# Minibinder variants against a bacterial glyoxalase/bleomycin resistance protein/dioxygenase

Target sequence: MQLNPYLFFNGQCQSAFQFYEQCLGGKVETIMPYEGSPMEDQVPPEWRNKVMHAELTVNNRVLMGSDGMPGEYEVPKGFSVSLNMDDPAKAEQIFQALAENGTVSMPIQETFWAIRFGMVTDQFSIPWLINCDKPA

Starting binder sequence: QKFAKFTPEEKKELMKALMKAMKEMAKKVFKDADDDDGEDGKKKRRKKFEMLLRIFGEQFHALRKALQ

This is the structural model for those sequences.
Amino acid sequence: MQLNPYLFFNGQCQSAFQFYEQCLGGKVETIMPYEGSPMEDQVPPEWRNKVMHAELTVNNRVLMGSDGMPGEYEVPKGFSVSLNMDDPAKAEQIFQALAENGTVSMPIQETFWAIRFGMVTDQFSIPWLINCDKPA
Amino acid sequence: QKFAKFTPEEKKELMKALMKAMKEMAKKVFKDADDDDGEDGKKKRRKKFEMLLRIFGEQFHALRKALQ
């Protein structure tokens, strides 16, 4: 069983997935535009170069996304993507990369449960939690 | 049966059939336009649009894994 987040963007899905590839070190497996897709006729011509479906693989986990319905974008709310790792230097590096042109709600820092924990909403409005647990 | 056993022509025909079925599904979903053109009608259309993106995205994901 795989648990795969599906994210919606407002025309920036390709840029977002390339950005996440750089930040997280994964591999963008596919970027499928609306043009030539089953949804081509459901979008105006200017949206056809936008992304109908994208996939990024990080450590055998798949993040998915699309550019949603043109003109009907709503900023996603009520969730965060949690990144958990055992290297505190990597946690710092990923947090700072995701924070580029984003909004930090909790600067990455040591807490009572974690060597590093931080909360950031990236430049594409996706909220992230970065966590590196303390050793047992 | 794994797609790796199919010829390139057979893989192409399977993809073509899937694309056709997906396109027909999208057409049916949006054929019965809601009479409400207000904010509720736009939200219903957006939700249907997003539903199809998830469905088609999962189908393409599954197909790509089967072809590897």
């Amino acid at each position: 069983m795989q648990l795969n987040p599906y994210l919606f963007f407002n025309g920036q899905c390709q840029s977002a997935f390339q950005f996440y590839e750089q930040c997280l070190g994964g591999k963008v497996e596919t970027i499928m535009p609306y043009e030539g897709s089953p949804m081509e006729d459901q979008v105006p011509p200017e949206w056809r170069n936008k992304v109908m479906h994208a996939e990024l693989t990080v450590n055998n986990r798949v993040l998915m996304g699309s550019d949603g319905m043109p003109g009907e974008y709503e900023v996603p709310k009520g969730f965060s993507v949690s990144l958990n790792m055992d290297d505190p230097a990597k946690a710092e590096q990923i947090f700072q990369a995701l924070a580029e042109n984003g909004t930090v709600s909790m600067p990455i820092q040591e807490t009572f449960w974690a060597i590093r924990f931080g909360m950031v909403t990236d430049q594409f409005s996706i909220p992230w939690l970065i966590n590196c647990d303390k050793p047992a | 049966q794994k797609f790796a056993k199919f010829t390139p022509e057979e893989k192409k025909e399977l993809m073509k059939a899937l694309m056709k079925a997906m396109k027909e599904m999208a057409k049916k979903v949006f054929k019965d336009a809601d009479d409400d053109d207000g904010e509720d009608g736009k939200k219903k259309r957006r939700k249907k649009f997003e539903m199809l993106l998830r469905i088609f995205g999962e189908q393409f994901h599954a197909l790509r894994k089967a072809l590897q």

All structures and binding outcomes described here are computed predictions, not measurements.

## Trial 1

The starting binder, which is the first reference, receives Lys23Gln, Ala26Ser, Phe60Glu and Arg64Asn. Lys23 and Ala26, in its first helix, touch target Pro38 and Gln42 respectively, and Lys23 also pairs with target Asp41. In the second helix, Phe60 covers target Met32, Pro38 and Met52, and Arg64 pairs with target Glu55.

The variant underperforms severely in silico, with no reliable placement. Losing salt bridges and placing a charge on a nonpolar patch probably both contribute.

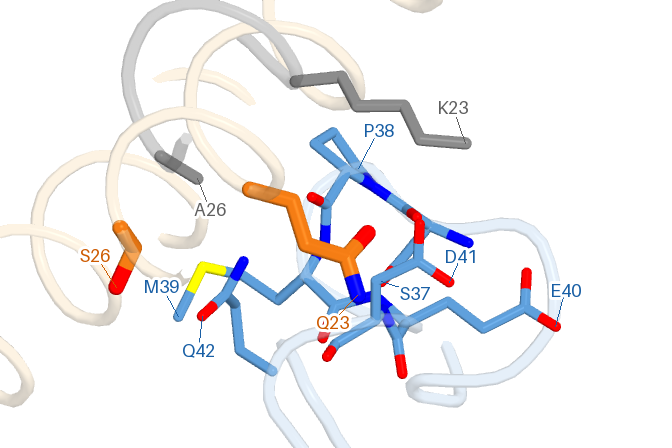
Ala26Ser and Lys23Gln overlaid on the reference pose near target Pro38, Asp41 and Gln42, with old side chains gray, new ones orange and target residues blue. Each close-up shows one of several predicted models, with close polar atoms joined by dashes; only those that persist from model to model count as bonds in the text.

## Trial 2

The changes are Lys43Met, Phe49Glu and Arg54Met. Lys43 has no lasting partner, Phe49 nestles among target Tyr34, Met39, Gln42, Val43, Gly68 and Met69, and Arg54 lies against target Tyr6 and Phe8.

This set is predicted to be highly damaging, and the binder's position becomes uncertain. Burying a carboxylate in the largely hydrophobic site of Phe49 is the likeliest cause.

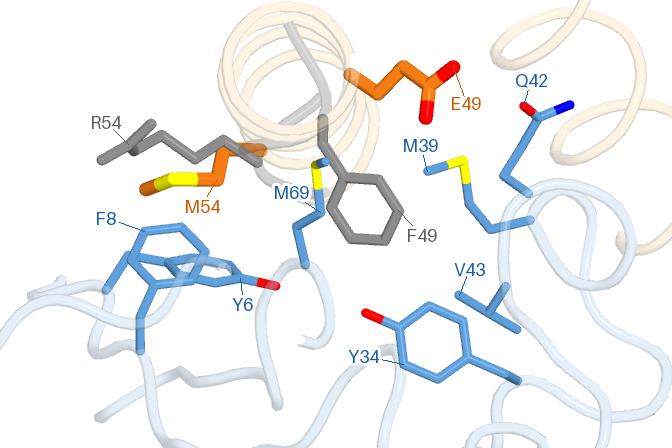
Phe49Glu and Arg54Met overlaid on the reference pose, with target Tyr6, Phe8, Tyr34 and Met39.

## Trial 3

Phe30Met, Lys42Arg and Arg64Lys alter binder residues that meet target Gln42, Glu72 and Glu55, respectively.

The variant is superior by the score and becomes the reference. Met30 keeps the contact with target Gln42, while Arg42 only grazes Glu72. Lys64 now forms a salt bridge with target Glu29 and a hydrogen bond to Thr30, which may help, although no change is isolated.

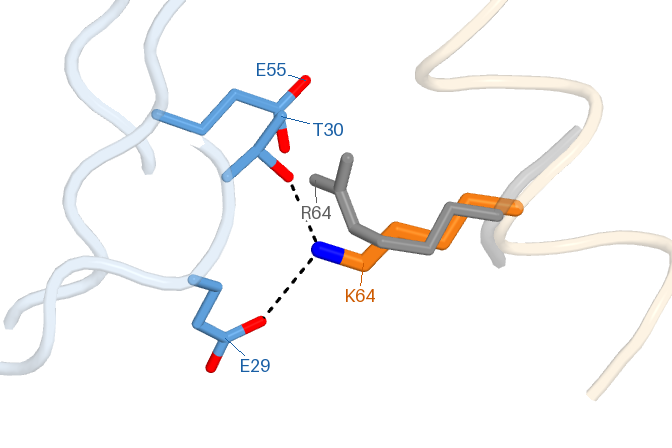
Arg64Lys with target Glu29, Thr30 and Glu55.

## Trial 4

Of the residues replaced by Glu9Lys, Asp37Asn and Glu58Gln, only Glu58 touches the target, at Met64.

The set is predicted to be tolerated, with no gain, so the reference stays. Gln58 brushes target Met64 and the other two remain free, suggesting that these charges matter little.

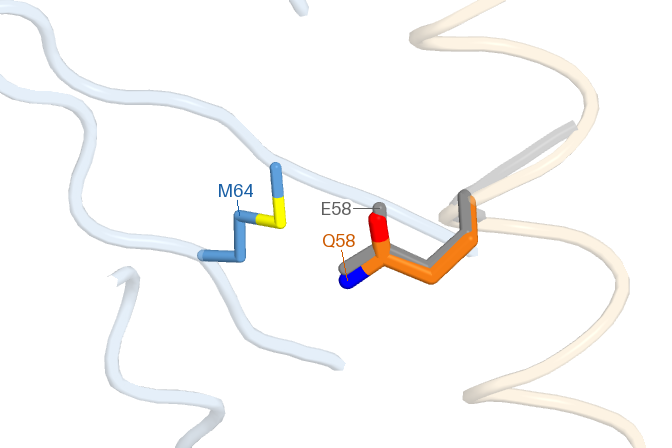
Glu58Gln beside target Met64.

## Trial 5

This trial combines Lys23Arg, Met30Asn, Arg46Ser and Glu58Ile. Lys23, Met30 and Glu58 touch target Pro38, Gln42 and Met64, respectively. Arg46 lies along target Glu72 and forms a salt bridge with Glu74.

The combination is computed to be strongly unfavorable and yields no dependable complex. Serine lacks the reach and charge to engage the acidic target loop, which may explain part of the loss.

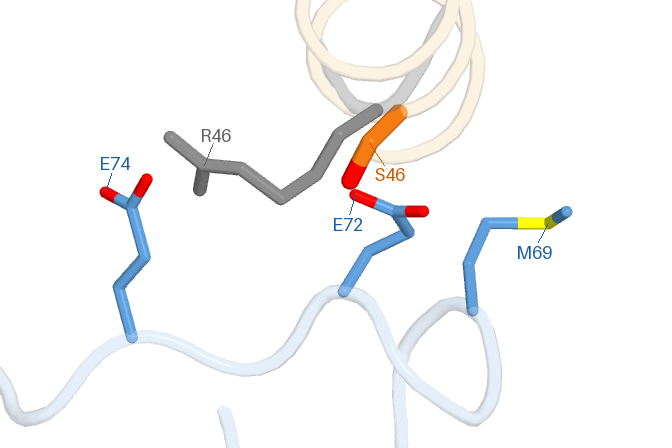
Arg46Ser with target Met69, Glu72 and Glu74.

## Trial 6

Arg46Met, Phe56Asn and Glu58Asp act on the second helix. Arg46 engages target Glu72 and Glu74, Phe56 rests on target Pro38 and Met39, and Glu58 meets target Met64.

Binding is predicted to weaken sharply, and no clear pose emerges. The loss of both a cation and an aromatic surface is a plausible reason.

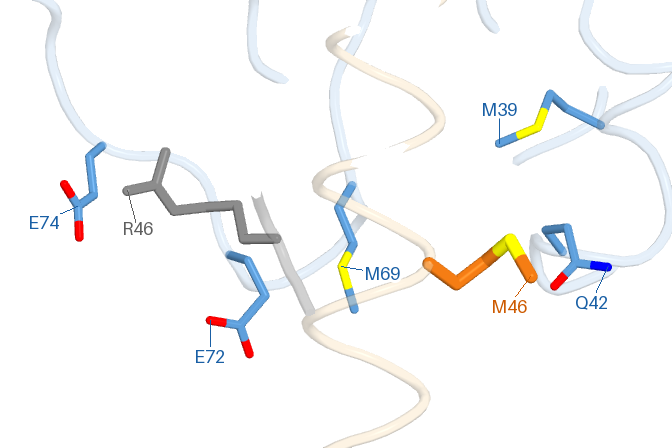
Arg46Met overlaid on the reference pose near target Met69, Glu72 and Glu74.

## Trial 7

The binder receives Lys12Arg, Met19Phe, Arg54Met and Phe60Tyr. Lys12 has no stable contact. Met19 touches target Ser37 and Pro38, Arg54 touches target Tyr6 and Phe8, and Phe60 touches target Met32, Pro38 and Met52.

This variant outperforms the reference in silico and replaces it. Phe19 covers target Met32 and Pro38, Tyr60 retains Met32, Met54 keeps its aromatic partners, and Arg12 stays free. Binder Phe56 trades target Met39 for Met32, Met52 and His53, while Lys64 loses its bridge to target Glu29. Better nonpolar packing may underlie the gain, which belongs to the set as a whole.

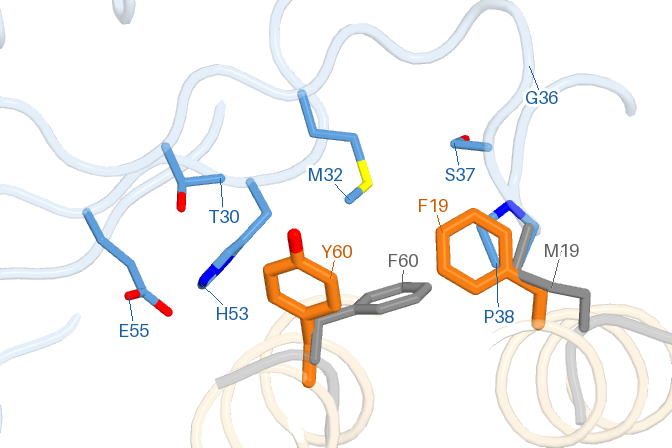
Phe60Tyr and Met19Phe around target Met32, Ser37 and Pro38.

## Trial 8

The changes are Phe6Tyr, Phe19Met, Lys20Ala and Glu58Gln. Phe6 and Lys20 lack steady partners, Phe19 covers target Met32 and Pro38, and Glu58 touches target Met64.

The result is level by the score, and the changes are not kept. Met19 preserves the ring's contacts and Gln58 skims target Met64. Position 19 thus appears to accept either nonpolar side chain.

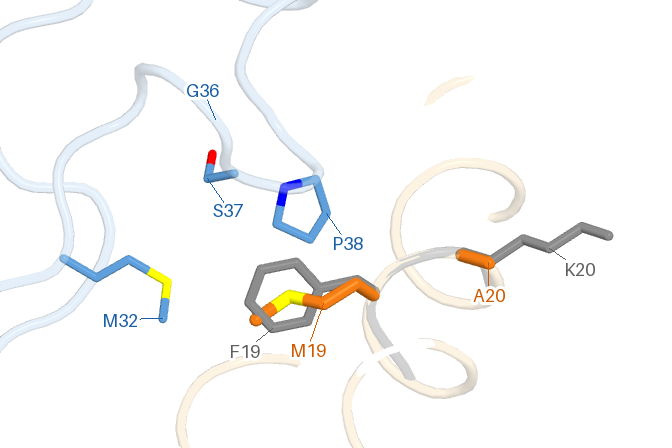
Phe19Met and Lys20Ala near target Met32 and Pro38.

## Trial 9

Lys23Asp, Ala26Lys, Phe49Ile and Glu58Arg come together. Lys23 touches target Pro38 and pairs with Asp41, and Ala26 grazes target Pro38, Met39 and Gln42. Phe49 fills the site around target Tyr34 and Met69, while Glu58 meets target Met64.

The variant is far inferior by the score. Lys26 takes over the bridge to target Asp41 and hydrogen-bonds to the Pro38 backbone. However, Ile49 retains only target Met69, and Asp23 and Arg58 largely disengage. The new polar contacts apparently cannot offset these losses.

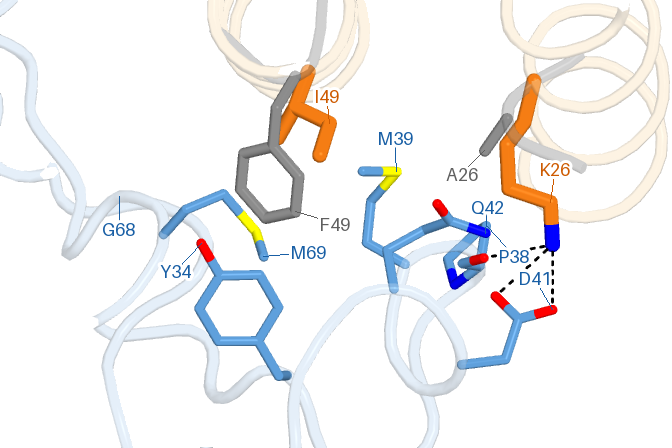
Phe49Ile and Ala26Lys with target Tyr34, Pro38, Asp41 and Met69.

## Trial 10

This trial makes Ala26Phe, Lys27Glu, Leu52Tyr and Leu53Ile. Ala26 and Lys27 lightly touch the target around Gln42, and Leu52 rests on target Met39. Leu53 contacts target Phe8, Tyr34 and Met52, with a backbone hydrogen bond involving target Tyr6.

The set is predicted to be very damaging. Phe26 and Tyr52 both meet target Met39. Ile53 touches target Tyr6, Phe8 and Met39 but loses Tyr34, Met52 and the hydrogen bond, so β-branching may fit poorly here.

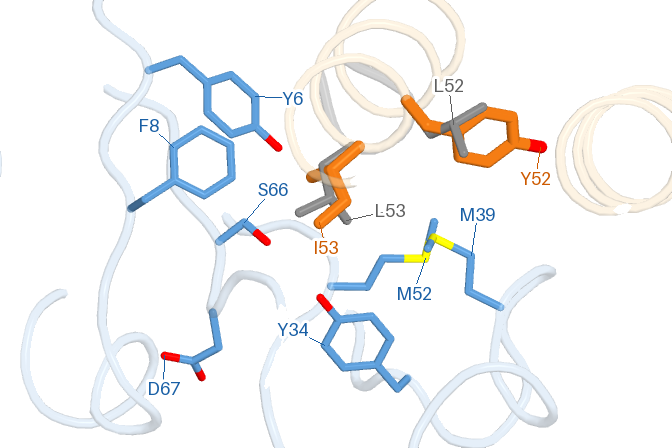
Leu53Ile and Leu52Tyr among target Tyr6, Phe8, Tyr34, Met39 and Met52.

## Trial 11

The changes are Phe19Lys, Leu52Pro, Glu58Val and Tyr60Met. Phe19 and Tyr60 share target Met32, and Phe19 also covers Pro38. Leu52 and Glu58 touch target Met39 and Met64, respectively.

The variant underperforms heavily in silico and cannot be placed with confidence. Proline probably disrupts the second helix, and lysine may suit the nonpolar patch poorly.

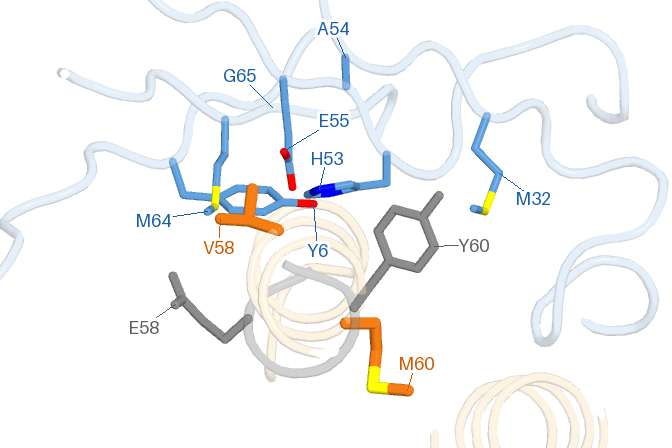
Tyr60Met and Glu58Val overlaid on the reference pose near target Met32 and Met64.

## Trial 12

Asp34Glu, Arg45Lys and Glu58Gln are tested together. Asp34 has no regular partner, while Arg45 touches target Met69 and Glu58 touches target Met64.

The effect is computed to be neutral, leaving the reference in place. Lys45 still lies against target Met69, probably through its aliphatic stem, and Gln58 brushes target Asn4 and Met64.

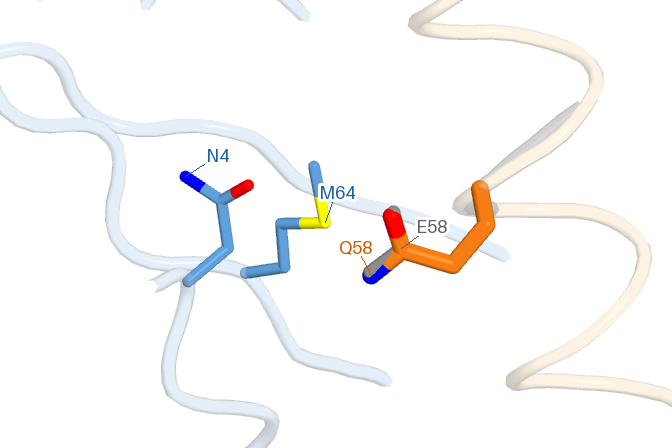
Glu58Gln with target Asn4 and Met64.

## Trial 13

The binder receives Glu50Tyr, Leu53Val and Phe56Met. Glu50 touches target Phe8, Leu53 sits among target Tyr6, Phe8, Tyr34 and Met52, and Phe56 covers target Met32, Pro38, Met52 and His53.

These changes are predicted to weaken binding greatly. Tyr50 keeps target Phe8, but Val53 makes only glancing contacts, and Met56 gives up target Met32 and His53 while gaining Met39. The smaller side chains probably leave the central interface underfilled.

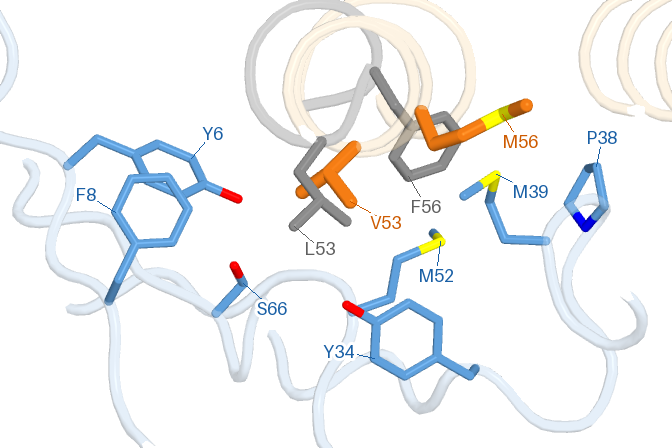
Leu53Val and Phe56Met with target Tyr34, Pro38, Met39 and Met52.

## Trial 14

The changes are Arg42Glu, Arg45Met and Leu53Phe. In this reference Arg42 pairs with target Glu72, Arg45 touches target Met69, and Leu53 occupies its site beside target Phe8 and Tyr34.

The outcome is computed to be highly unfavorable. Glu42 and Met45 only graze target Glu72, which Glu42 may repel. Phe53 extends to target Met39, Gly68 and Met69, but binder Phe49 loses target Tyr34, suggesting that the larger ring crowds its neighbor.

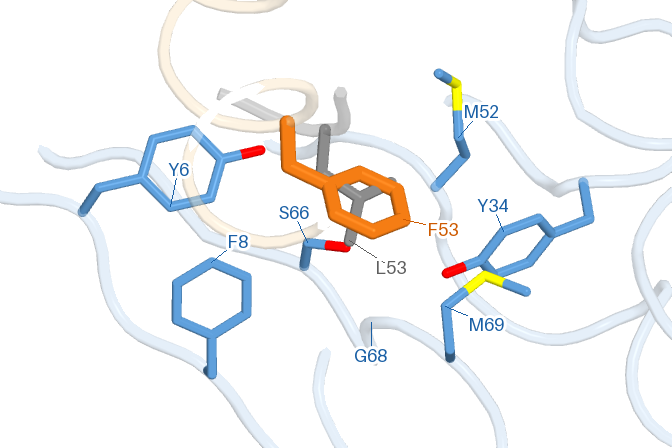
Leu53Phe among target Tyr6, Phe8, Tyr34, Met52 and Met69.

## Trial 15

This trial combines Phe19Met, Met22Ser, Arg45Lys and Arg46Lys. Phe19 and Met22 share target Pro38, Arg45 touches target Met69, and Arg46 engages target Glu72 and Glu74.

The variant is markedly inferior by the score, with no settled pose. Phe19Met and Arg45Lys are each tolerated in earlier sets, so suspicion falls on Arg46Lys or on shrinking positions 19 and 22 together.

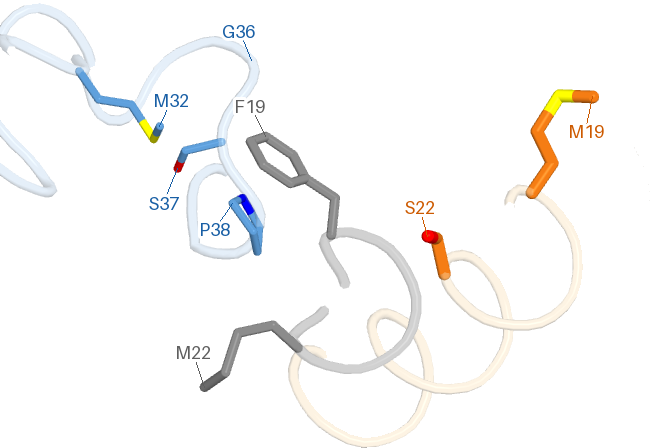
Phe19Met and Met22Ser overlaid on the reference pose near target Met32 and Pro38.

## Trial 16

Phe19Asn, Phe49Leu, Leu53Phe and Phe56Val replace nonpolar interface residues. Phe19 and Phe56 both cover target Met32 and Pro38, while Phe49 and Leu53 flank target Tyr34.

The set is predicted to be severely damaging, and the complex is poorly defined. A new ring at position 53 probably cannot make up for those removed elsewhere.

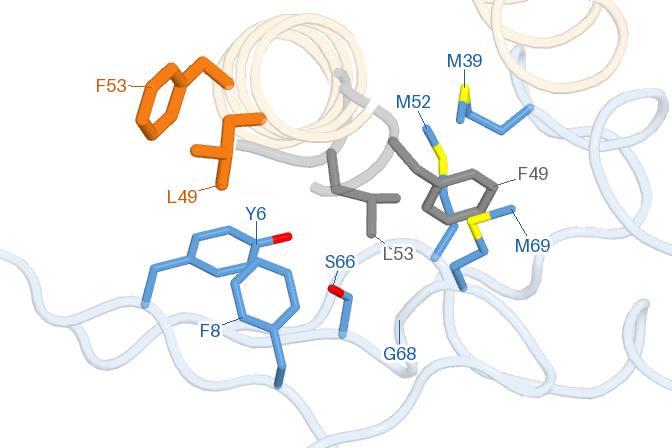
Leu53Phe and Phe49Leu overlaid on the reference pose near target Phe8, Met39 and Met69.

## Trial 17

The changes are Arg45Tyr, Arg46Met, Met54Arg and Phe56Met. Arg45 touches target Met69, Arg46 pairs with target Glu74, Met54 lies on target Tyr6 and Phe8, and Phe56 spans target Met32, Pro38, Met52 and His53.

The variant underperforms by a wide margin in silico. Tyr45 and Arg54 preserve the earlier contacts, but Met46 loses the salt bridge and Met56 touches only target Met39 and Met52. Those losses are the likelier causes.

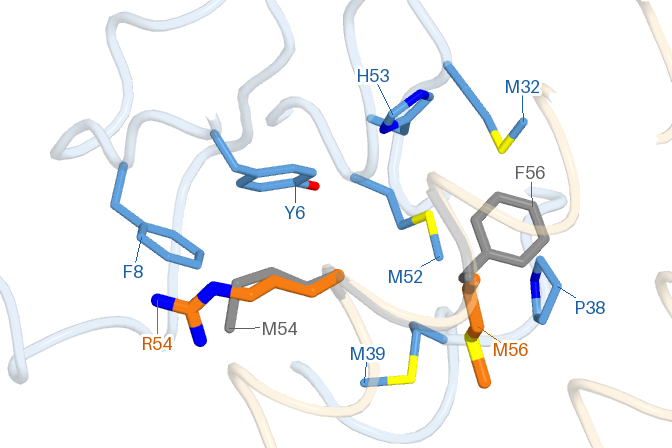
Phe56Met and Met54Arg with target Tyr6, Phe8, Met39 and Met52.

## Trial 18

The binder receives Met22Ser, Ile55Thr, Glu58Gln and Lys65Glu. Met22 touches target Pro38 and Glu58 touches target Met64, whereas Ile55 and Lys65 have no lasting partners.

The set is predicted to be advantageous and is carried forward. Ser22 and Gln58 keep the same partners, and Thr55 and Glu65 remain free. Binder Arg46 gains a hydrogen bond to the backbone of target Glu72, while Phe56 loses target His53. These modest shifts do not clearly explain the gain. The result does show that Met22Ser is acceptable in a design retaining Phe19 and Arg46.

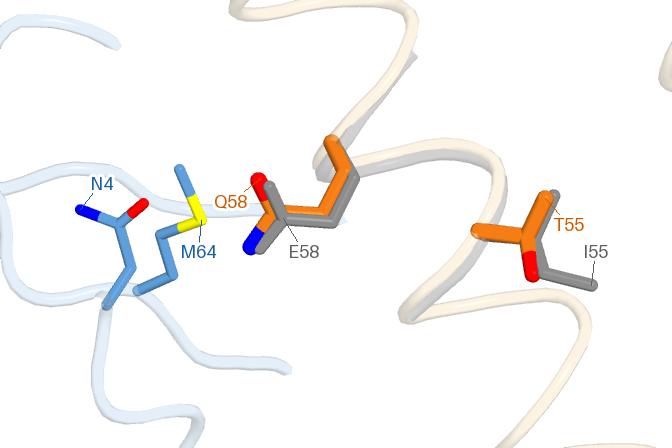
Glu58Gln and Ile55Thr near target Asn4 and Met64.

## Final design

The best design accumulates the changes of trials 3, 7 and 18. It is far superior to the start by the score, and its interface is predicted with confidence.

Final binder sequence: QKFAKFTPEEKRELMKALFKASKEMAKKVMKDADDDDGEDGRKKRRKKFEMLLMTFGQQYHALKEALQ

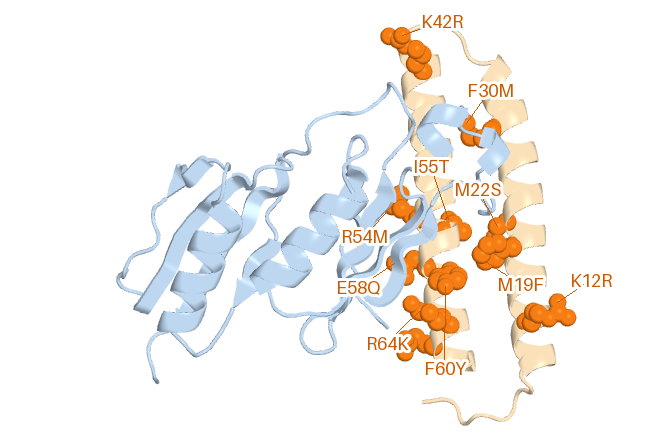
The final complex, with the target pale blue, the binder pale orange and side chains that differ from the start as orange spheres.

## What the predictions favor

The predictions favor a hydrophobic center on the binder's second helix. Phe49 fits among target Tyr34, Met39, Val43 and Met69, Leu53 against target Phe8, Tyr34 and Met52, and Phe56 over target Met32, Pro38 and Met52. Every variant altering one of these fares much worse, although always alongside other changes. Around them, the best design places Phe19 and Tyr60 on target Met32, Leu52 on target Met39, and Met54 on target Tyr6 and Phe8.

At the rim, the predictions favor cations facing the target's acids: Arg46 at Glu72 and Glu74, Lys23 at Asp41, and Lys64 at Glu55. Binder His61 also hydrogen-bonds to target Glu55. There is some latitude for methionine at position 19, lysine at 45, and glutamate or glutamine at 58.

The changes to avoid appear to be charged or smaller side chains in the hydrophobic center, β-branched or aromatic residues at 53, proline within the second helix, and replacement of Lys23 or Arg46, even by another cation.